# Side-chain changes in a minibinder against a helicase C-terminal domain-containing protein

The target was a helicase C-terminal domain-containing protein from Candidatus Uhrbacteria.

Target sequence: MSTGKWYHGRMSHTPTYQCTLFAREFTPHILDIAKRQTHPVVVCVKSKHAVEAIHRAARHCGLRSDRLHANRPTAKQRRAHEAFHTGALDMLVVTPRALADWPLSCCHTALLAGAIDADAYQTAALSAPRHILILRTPSQDQAMRDLEATHSVRLLPVSLPRPALVAVAVNLSRSWRGVLRRHRVCSVRV

Starting binder: MTKREKEIKKELKEIFDKNYKNAKELSKKTGKPYFARKPSKEELEDMLNEDAEDFVEEIEELDK

Backbone model:
Amino acid sequence: MSTGKWYHGRMSHTPTYQCTLFAREFTPHILDIAKRQTHPVVVCVKSKHAVEAIHRAARHCGLRSDRLHANRPTAKQRRAHEAFHTGALDMLVVTPRALADWPLSCCHTALLAGAIDADAYQTAALSAPRHILILRTPSQDQAMRDLEATHSVRLLPVSLPRPALVAVAVNLSRSWRGVLRRHRVCSVRV
Amino acid sequence: MTKREKEIKKELKEIFDKNYKNAKELSKKTGKPYFARKPSKEELEDMLNEDAEDFVEEIEELDK
């Protein structure tokens, strides 16, 4: 009998789950889910900066990843969309607007992380995923209640196993910030 | 290719190599997979070229 642990493979209707995490835990959990799943995962986050950061972390951990957002050329977005549907990717990282512009013909698992609202949920749901999992912080209780009310959906609480990739993701983030600092013009050189 | 892009690409390669080495050591110690799949040389080169371009764009945006 299941004990509330989130896992892949349940087939009844579009079940929607929520998992409460600290924001710094989102990327490690996203990567671990994408690594464990046999189907590619769609990851929906609000900002283009978050899209690029998650995509980069995925590739540096050996996952096949691509991304969609409005700042990318149309040809690159088309290529990423095609790669998802041919099974060439483990994950596709998107903004809600890009997902609306580039509908998916099939999607097994959609992950929503960060500043989630009813419009982002609706856009993810239009891809007809088998499962939606929302990664949220403790401070987002009202946002989750508003989402449930708007879409008449119950967000079932679940827990996730501790991700194997957490230490790697933290070290990558620190190292990348170092690159940015070393190459900024605003740095004073003494 | 610009000098800045080349310098950033070199640093990104060092980060990848260090991360990969650390992930292998953690996997050995714990029995858990801390890295999904090692990219081919071509895949890694493409990844690093793309990342270097993206970092330059991000730096230029931050310096506005």

Binding was never measured, and all structures and outcomes described here are computed predictions.

## The binder's loop and flanking helices

The mutant R37→L + E58→L ranked far worse than the starting design, the initial baseline. Binder loop residue R37 had made a backbone hydrogen bond with target G62 and lain against target R64, while E58 in helix 2 touched target L180. Although leucine removed the like charge beside R64, the mutant could not be placed reliably, and neither change could be blamed alone.

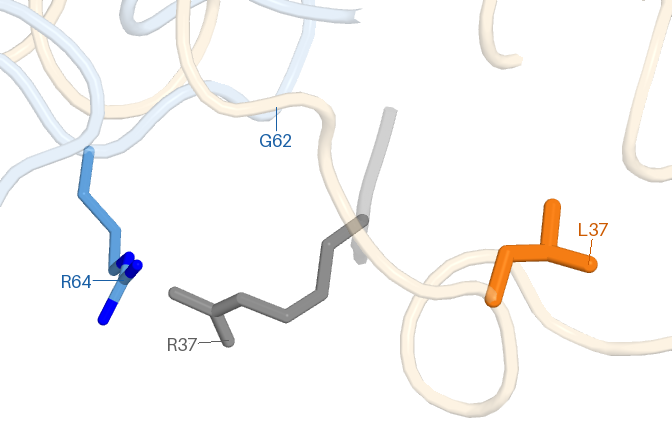
R37→L overlaid on the baseline pose near target G62 and R64, with the old side chain gray, the new one orange and target residues blue. Each close-up shows one of several predicted models, with close polar atoms joined by dashes; the discussion ignores those that don't recur across predictions.

N19→H was predicted to bind more weakly. In helix 1, the asparagine had hydrogen-bonded to the backbone of target H60 and touched target L172. Histidine met target V168 instead, suggesting that its larger ring could not reproduce the small amide's bonding geometry.

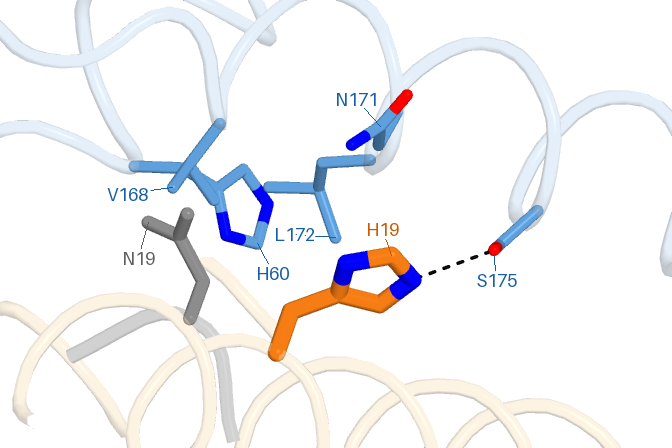
N19→H with target H60, V168, N171, L172 and S175.

Computed binding also went down with N19→E + F35→Y. E19 hydrogen-bonded to target N171 in place of the H60 backbone. Binder F35 had rested on target H60, C61 and G62, whereas tyrosine retained only C61. Both changes thus withdrew contacts from H60, a plausible cause of the decline.

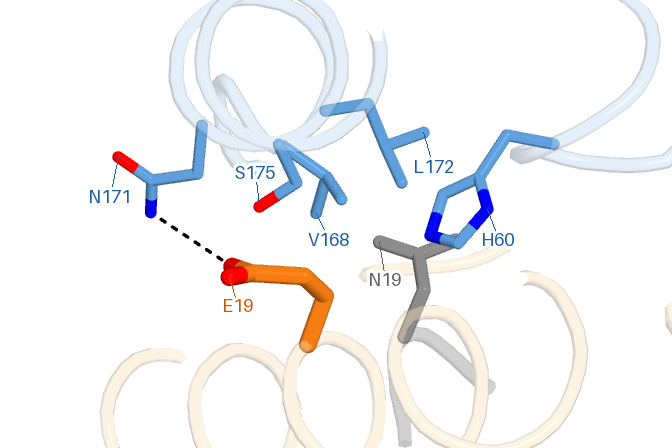
N19→E with target H60, V168, N171, L172 and S175.

I15→V + D51→S ranked worse than the baseline. V15 kept the contact with target S175 and added W176, while S51 exchanged a hydrogen bond to target H60 for contact with the same tryptophan. Binder N19 also lost its bond to H60. The added contacts around W176 apparently did not make up for these polar losses.

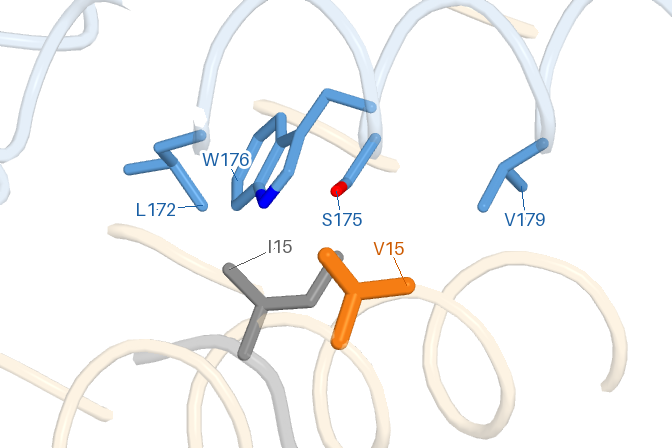
I15→V with target L172, S175, W176 and V179.

## Around target H60 and C61

A23→L + D51→E was predicted to bind far more tightly and became the baseline. Alanine in helix 1 had only grazed target V168, whereas leucine lay against both V168 and C61. E51 preserved the hydrogen bond to target H60 with a longer side chain. Better hydrophobic filling or a more comfortable reach to H60 could explain the gain, but the changes were not tested separately.

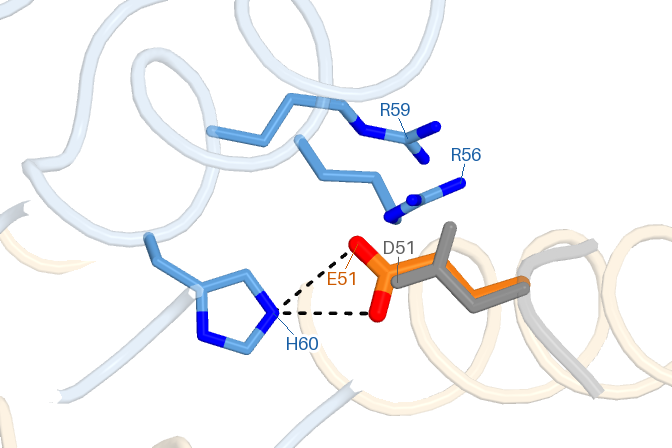
D51→E with target R56, R59 and H60.

A36→M left computed binding about the same and was not kept. Methionine retained the loop's backbone hydrogen bond with target C61 and its contacts with target G62 and L63, and also reached target K35. The extra side-chain length seemed to offer little.

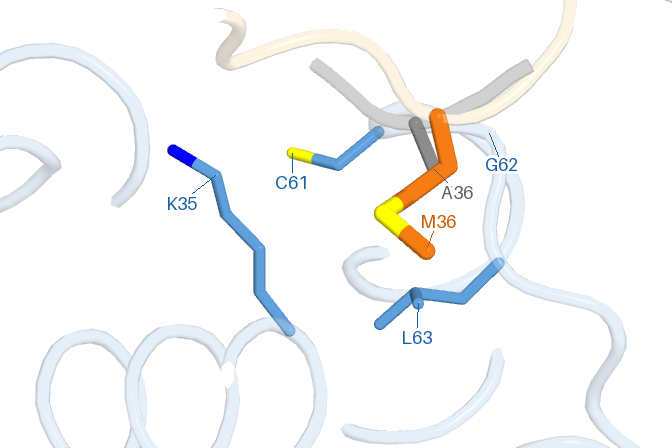
A36→M with target K35, C61, G62 and L63.

L23→I likewise ranked about level with the baseline, so leucine stayed. Isoleucine touched the same target residues, C61 and V168, and binder F35 and M47 regained contact with target H60. The site appeared to accept either branching pattern in an aliphatic side chain of this size.

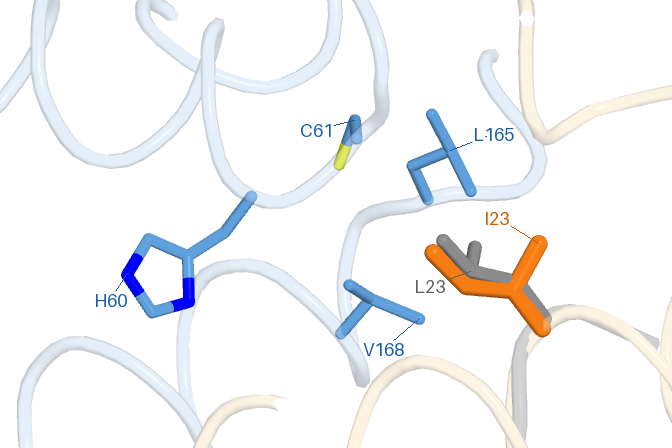
L23→I with target H60, C61, L165 and V168.

## The helix 2 surface and the aromatic contacts

With E57→R, computed binding went up, and this mutant became the baseline. Neither side chain at this helix 2 position touched the target consistently. Binder F35 and M47 gained contact with target H60, while binder A36 lost its backbone bond with target C61. The same H60 contacts had appeared with L23→I without benefit, so the contacts did not explain the improvement.

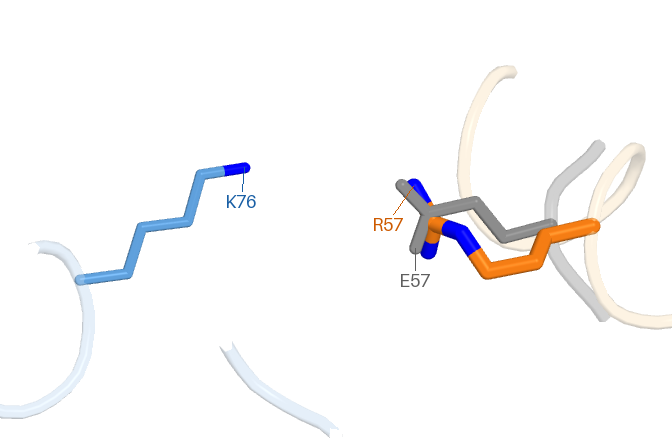
E57→R with target K76.

F16→W + Y34→R was predicted to bind worse. W16 still touched target H60. R34 kept the backbone hydrogen bond to target K35 and added a bond to the backbone of target Q37, but gave up tyrosine's contact with target L165. Binder F35 moved from target H60, C61 and G62 to K35 and L165. That loop rearrangement may have been costly, though either change could have caused it.

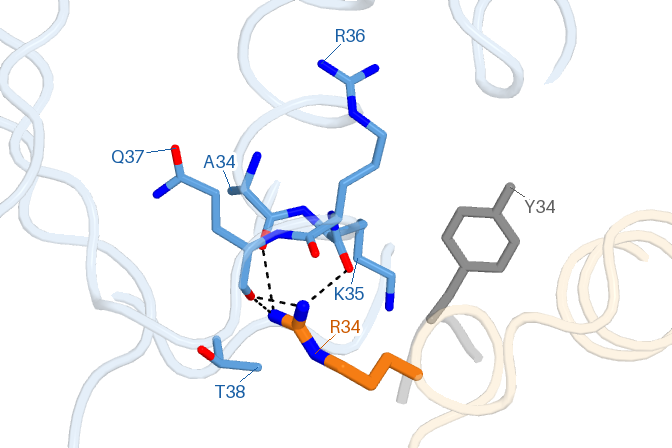
Y34→R near target K35, R36 and Q37, with the baseline binder overlaid on the mutant's pose.

## Polar residues of helix 1

N19→D ranked far worse, and no dependable binding mode emerged. Aspartate is nearly the size of asparagine but lacks the amide group that can donate a hydrogen bond to the backbone of target H60, and it would bring a charge next to target L172. Together with the histidine and glutamate mutants, this suggested a need for a small, neutral donor.

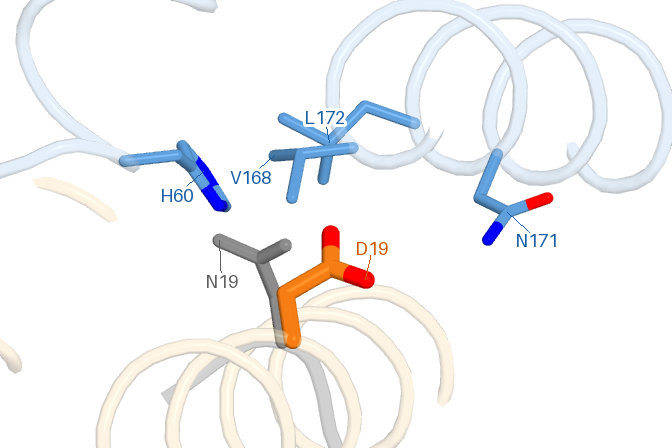
N19→D overlaid on the baseline pose near target H60, V168, N171 and L172.

Computed binding fell sharply with E11→R. Glutamate had formed a salt bridge with target R182 and a hydrogen bond to target H183. The mutant's placement was uncertain, but reversing the charge probably turned attraction to R182 into repulsion.

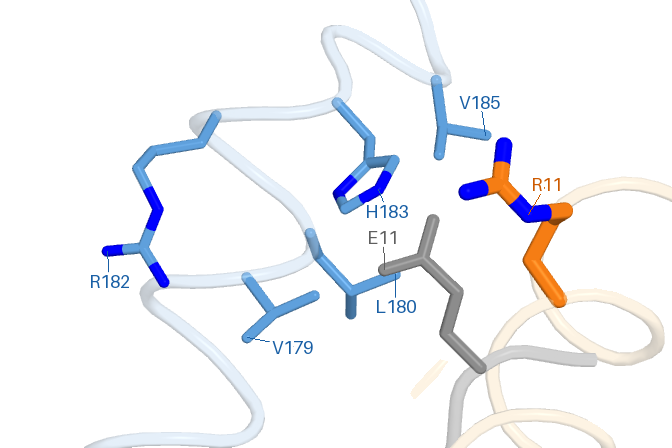
E11→R with target V179, L180, R182, H183 and V185.

## Acidic residues of helix 2

E50→D + I59→L was predicted to bind much more weakly. D50 kept the salt bridges to target R59, R67 and R72 and added one to K76, but sat close to the like charge of target D66. L59 retained isoleucine's contacts with target L180, H183 and R184. Elsewhere, binder Y34 lost its backbone bond to target K35. Repulsion or small shifts may have contributed, but the largely preserved local contacts did not account for so large a drop.

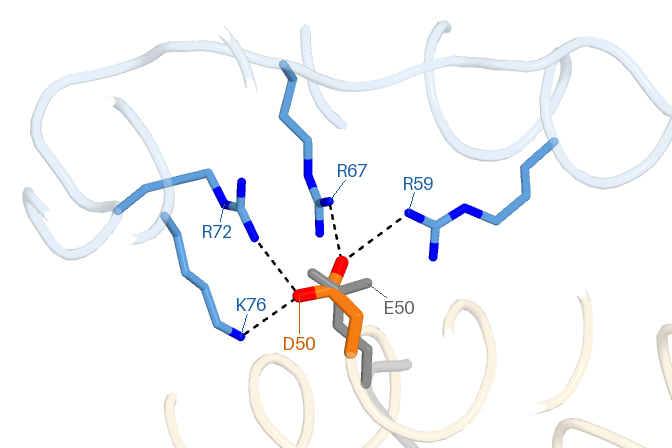
E50→D with target R59, R67, R72 and K76.

F16→L + E50→D also ranked far worse. L16 still met target H60, and D50 again paired with the target arginines and K76. However, the binder shifted, separating its N19 from the target H60 backbone and its L23 from target C61. The shorter acid, common to both mutants, may have reached its partners at the expense of the fit elsewhere, although it was never tested alone.

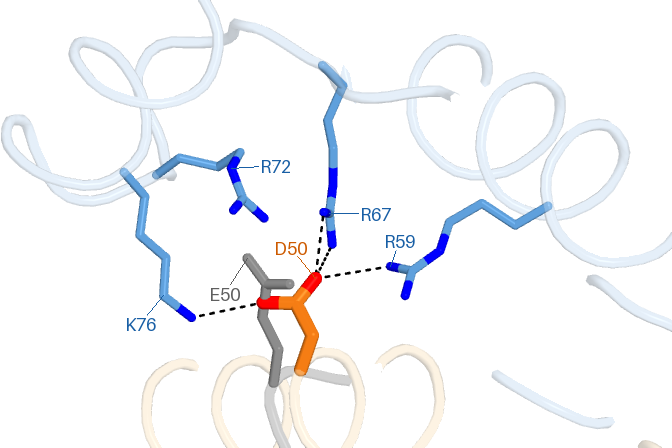
E50→D in the mutant carrying F16→L, with target R59, R67, R72 and K76.

E51→L sent computed binding steeply down. In the baseline, glutamate lay against target R56 and hydrogen-bonded to target H60; with leucine, the complex could not be modelled with confidence. Aspartate and glutamate had both made the H60 bond and serine had not, so this basic patch appeared to favor a carboxylate.

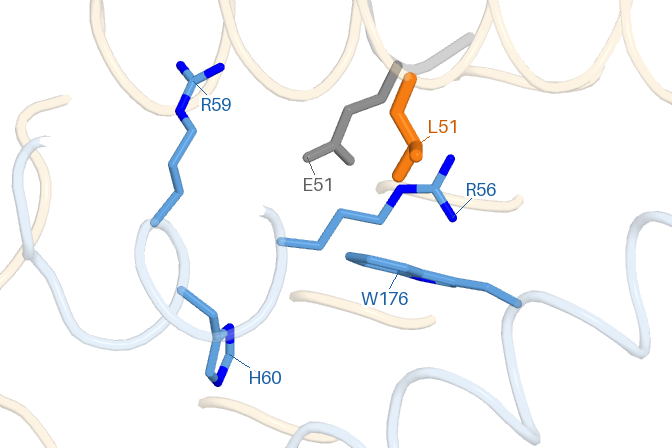
E51→L with target R56, R59, H60 and W176.

## The binder's C-terminus and contacts near target L165

P33→Q + D63→F was predicted to bind far worse. P33 in the loop had only brushed target K35, whereas D63 had formed a salt bridge with target R184 and a hydrogen bond to the backbone of target V185. Phenylalanine can make neither side-chain interaction, and removing proline may have loosened the loop. No reliable complex was obtained, and the two effects could not be separated.

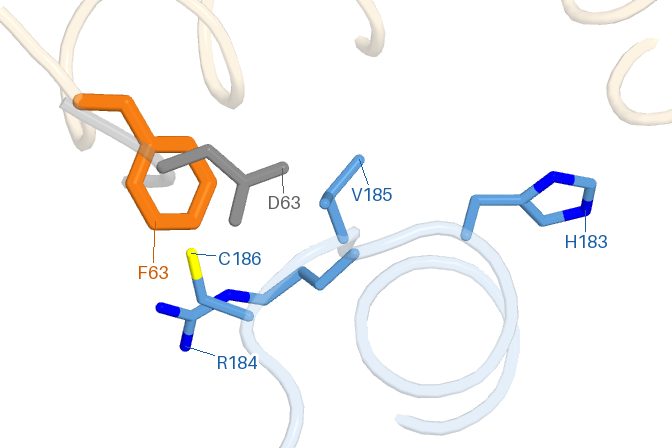
D63→F overlaid on the baseline pose near target H183, R184, V185 and C186.

Y34→I + L62→E ranked much worse as well, with no trustworthy placement on the target. Y34 had rested against target L165 and L62 against target R184, while their backbones bonded to target K35 and R184, respectively. Glutamate might in principle pair with R184, but the loss of nonpolar contact at either position may have mattered more.

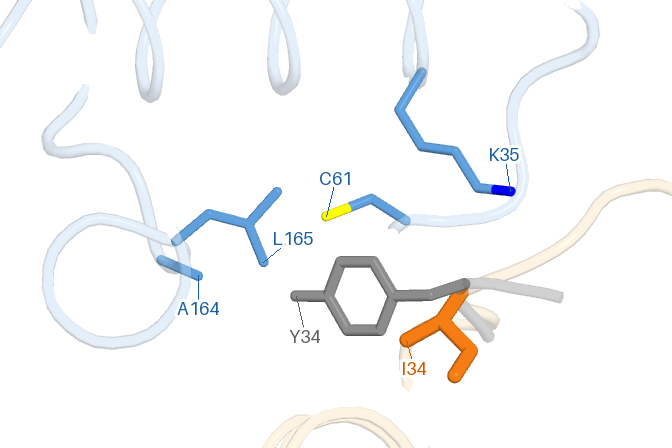
Y34→I overlaid on the baseline pose near target K35, C61, A164 and L165.

L26→M made no appreciable difference to computed binding and was not retained. Leucine in helix 1 had touched target A164, and methionine reached target V168 instead. Binder A36 recovered its backbone bond with target C61, while binder M47 lost contact with target H60. These exchanges appeared to balance out.

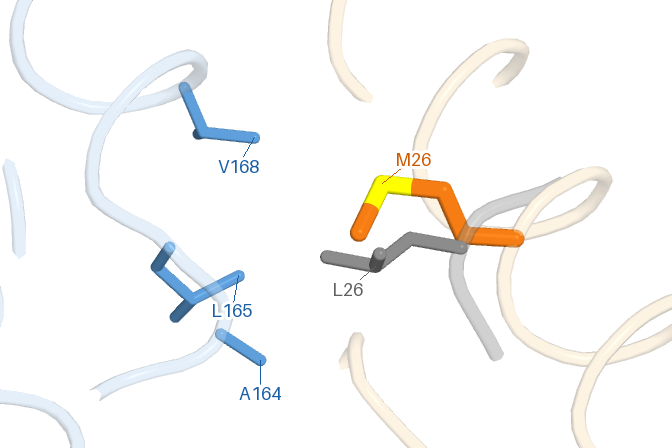
L26→M with target A164, L165 and V168.

## The interface as a whole

The best design carried A23→L + D51→E + E57→R. It ranked far better than the starting design, and its interface was predicted with confidence.

Final binder: MTKREKEIKKELKEIFDKNYKNLKELSKKTGKPYFARKPSKEELEDMLNEEAEDFVREIEELDK

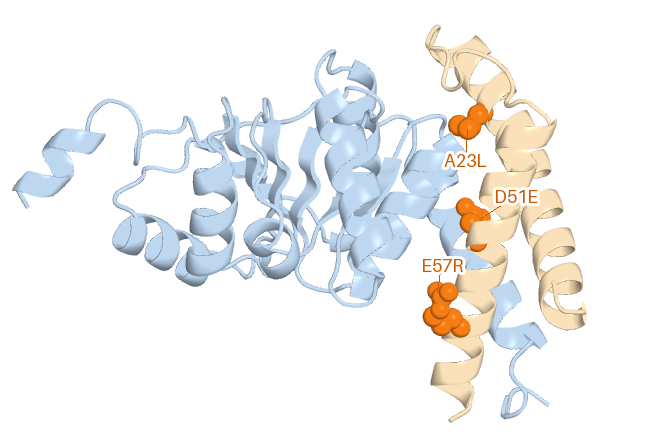
The final complex, with the target pale blue, the binder pale orange and side chains that differ from the start as orange spheres.

The predictions favored a binder that met this target's basic surface with well-placed acids: E11 at target R182 and H183, E50 at target R59, R67 and R72, E51 at target H60, and D63 at target R184. Single changes supported E11 and E51 directly, whereas the evidence for E50 and D63 came from paired changes. Binder position 19 was best served by asparagine, a compact neutral donor to the target H60 backbone.

Nonpolar side chains carried much of the remaining interface. Leucine or isoleucine suited binder position 23 against target C61 and V168, and leucine or methionine suited position 26. The best design kept aromatic F16 and F35 at target H60 and Y34 at target L165. Binder F55, which was never varied, covered target W176, V179 and L180. Arginine was favored at binder position 57 for no evident structural reason.

The predictions argued against a positive charge at binder position 11, an acid or a larger ring at 19, and a hydrophobic replacement at 51. Extra salt bridges or nonpolar contacts did not rescue mutants that lost hydrogen bonds to target H60, so the favored approach was to preserve those bonds while filling the hydrophobic space beside them.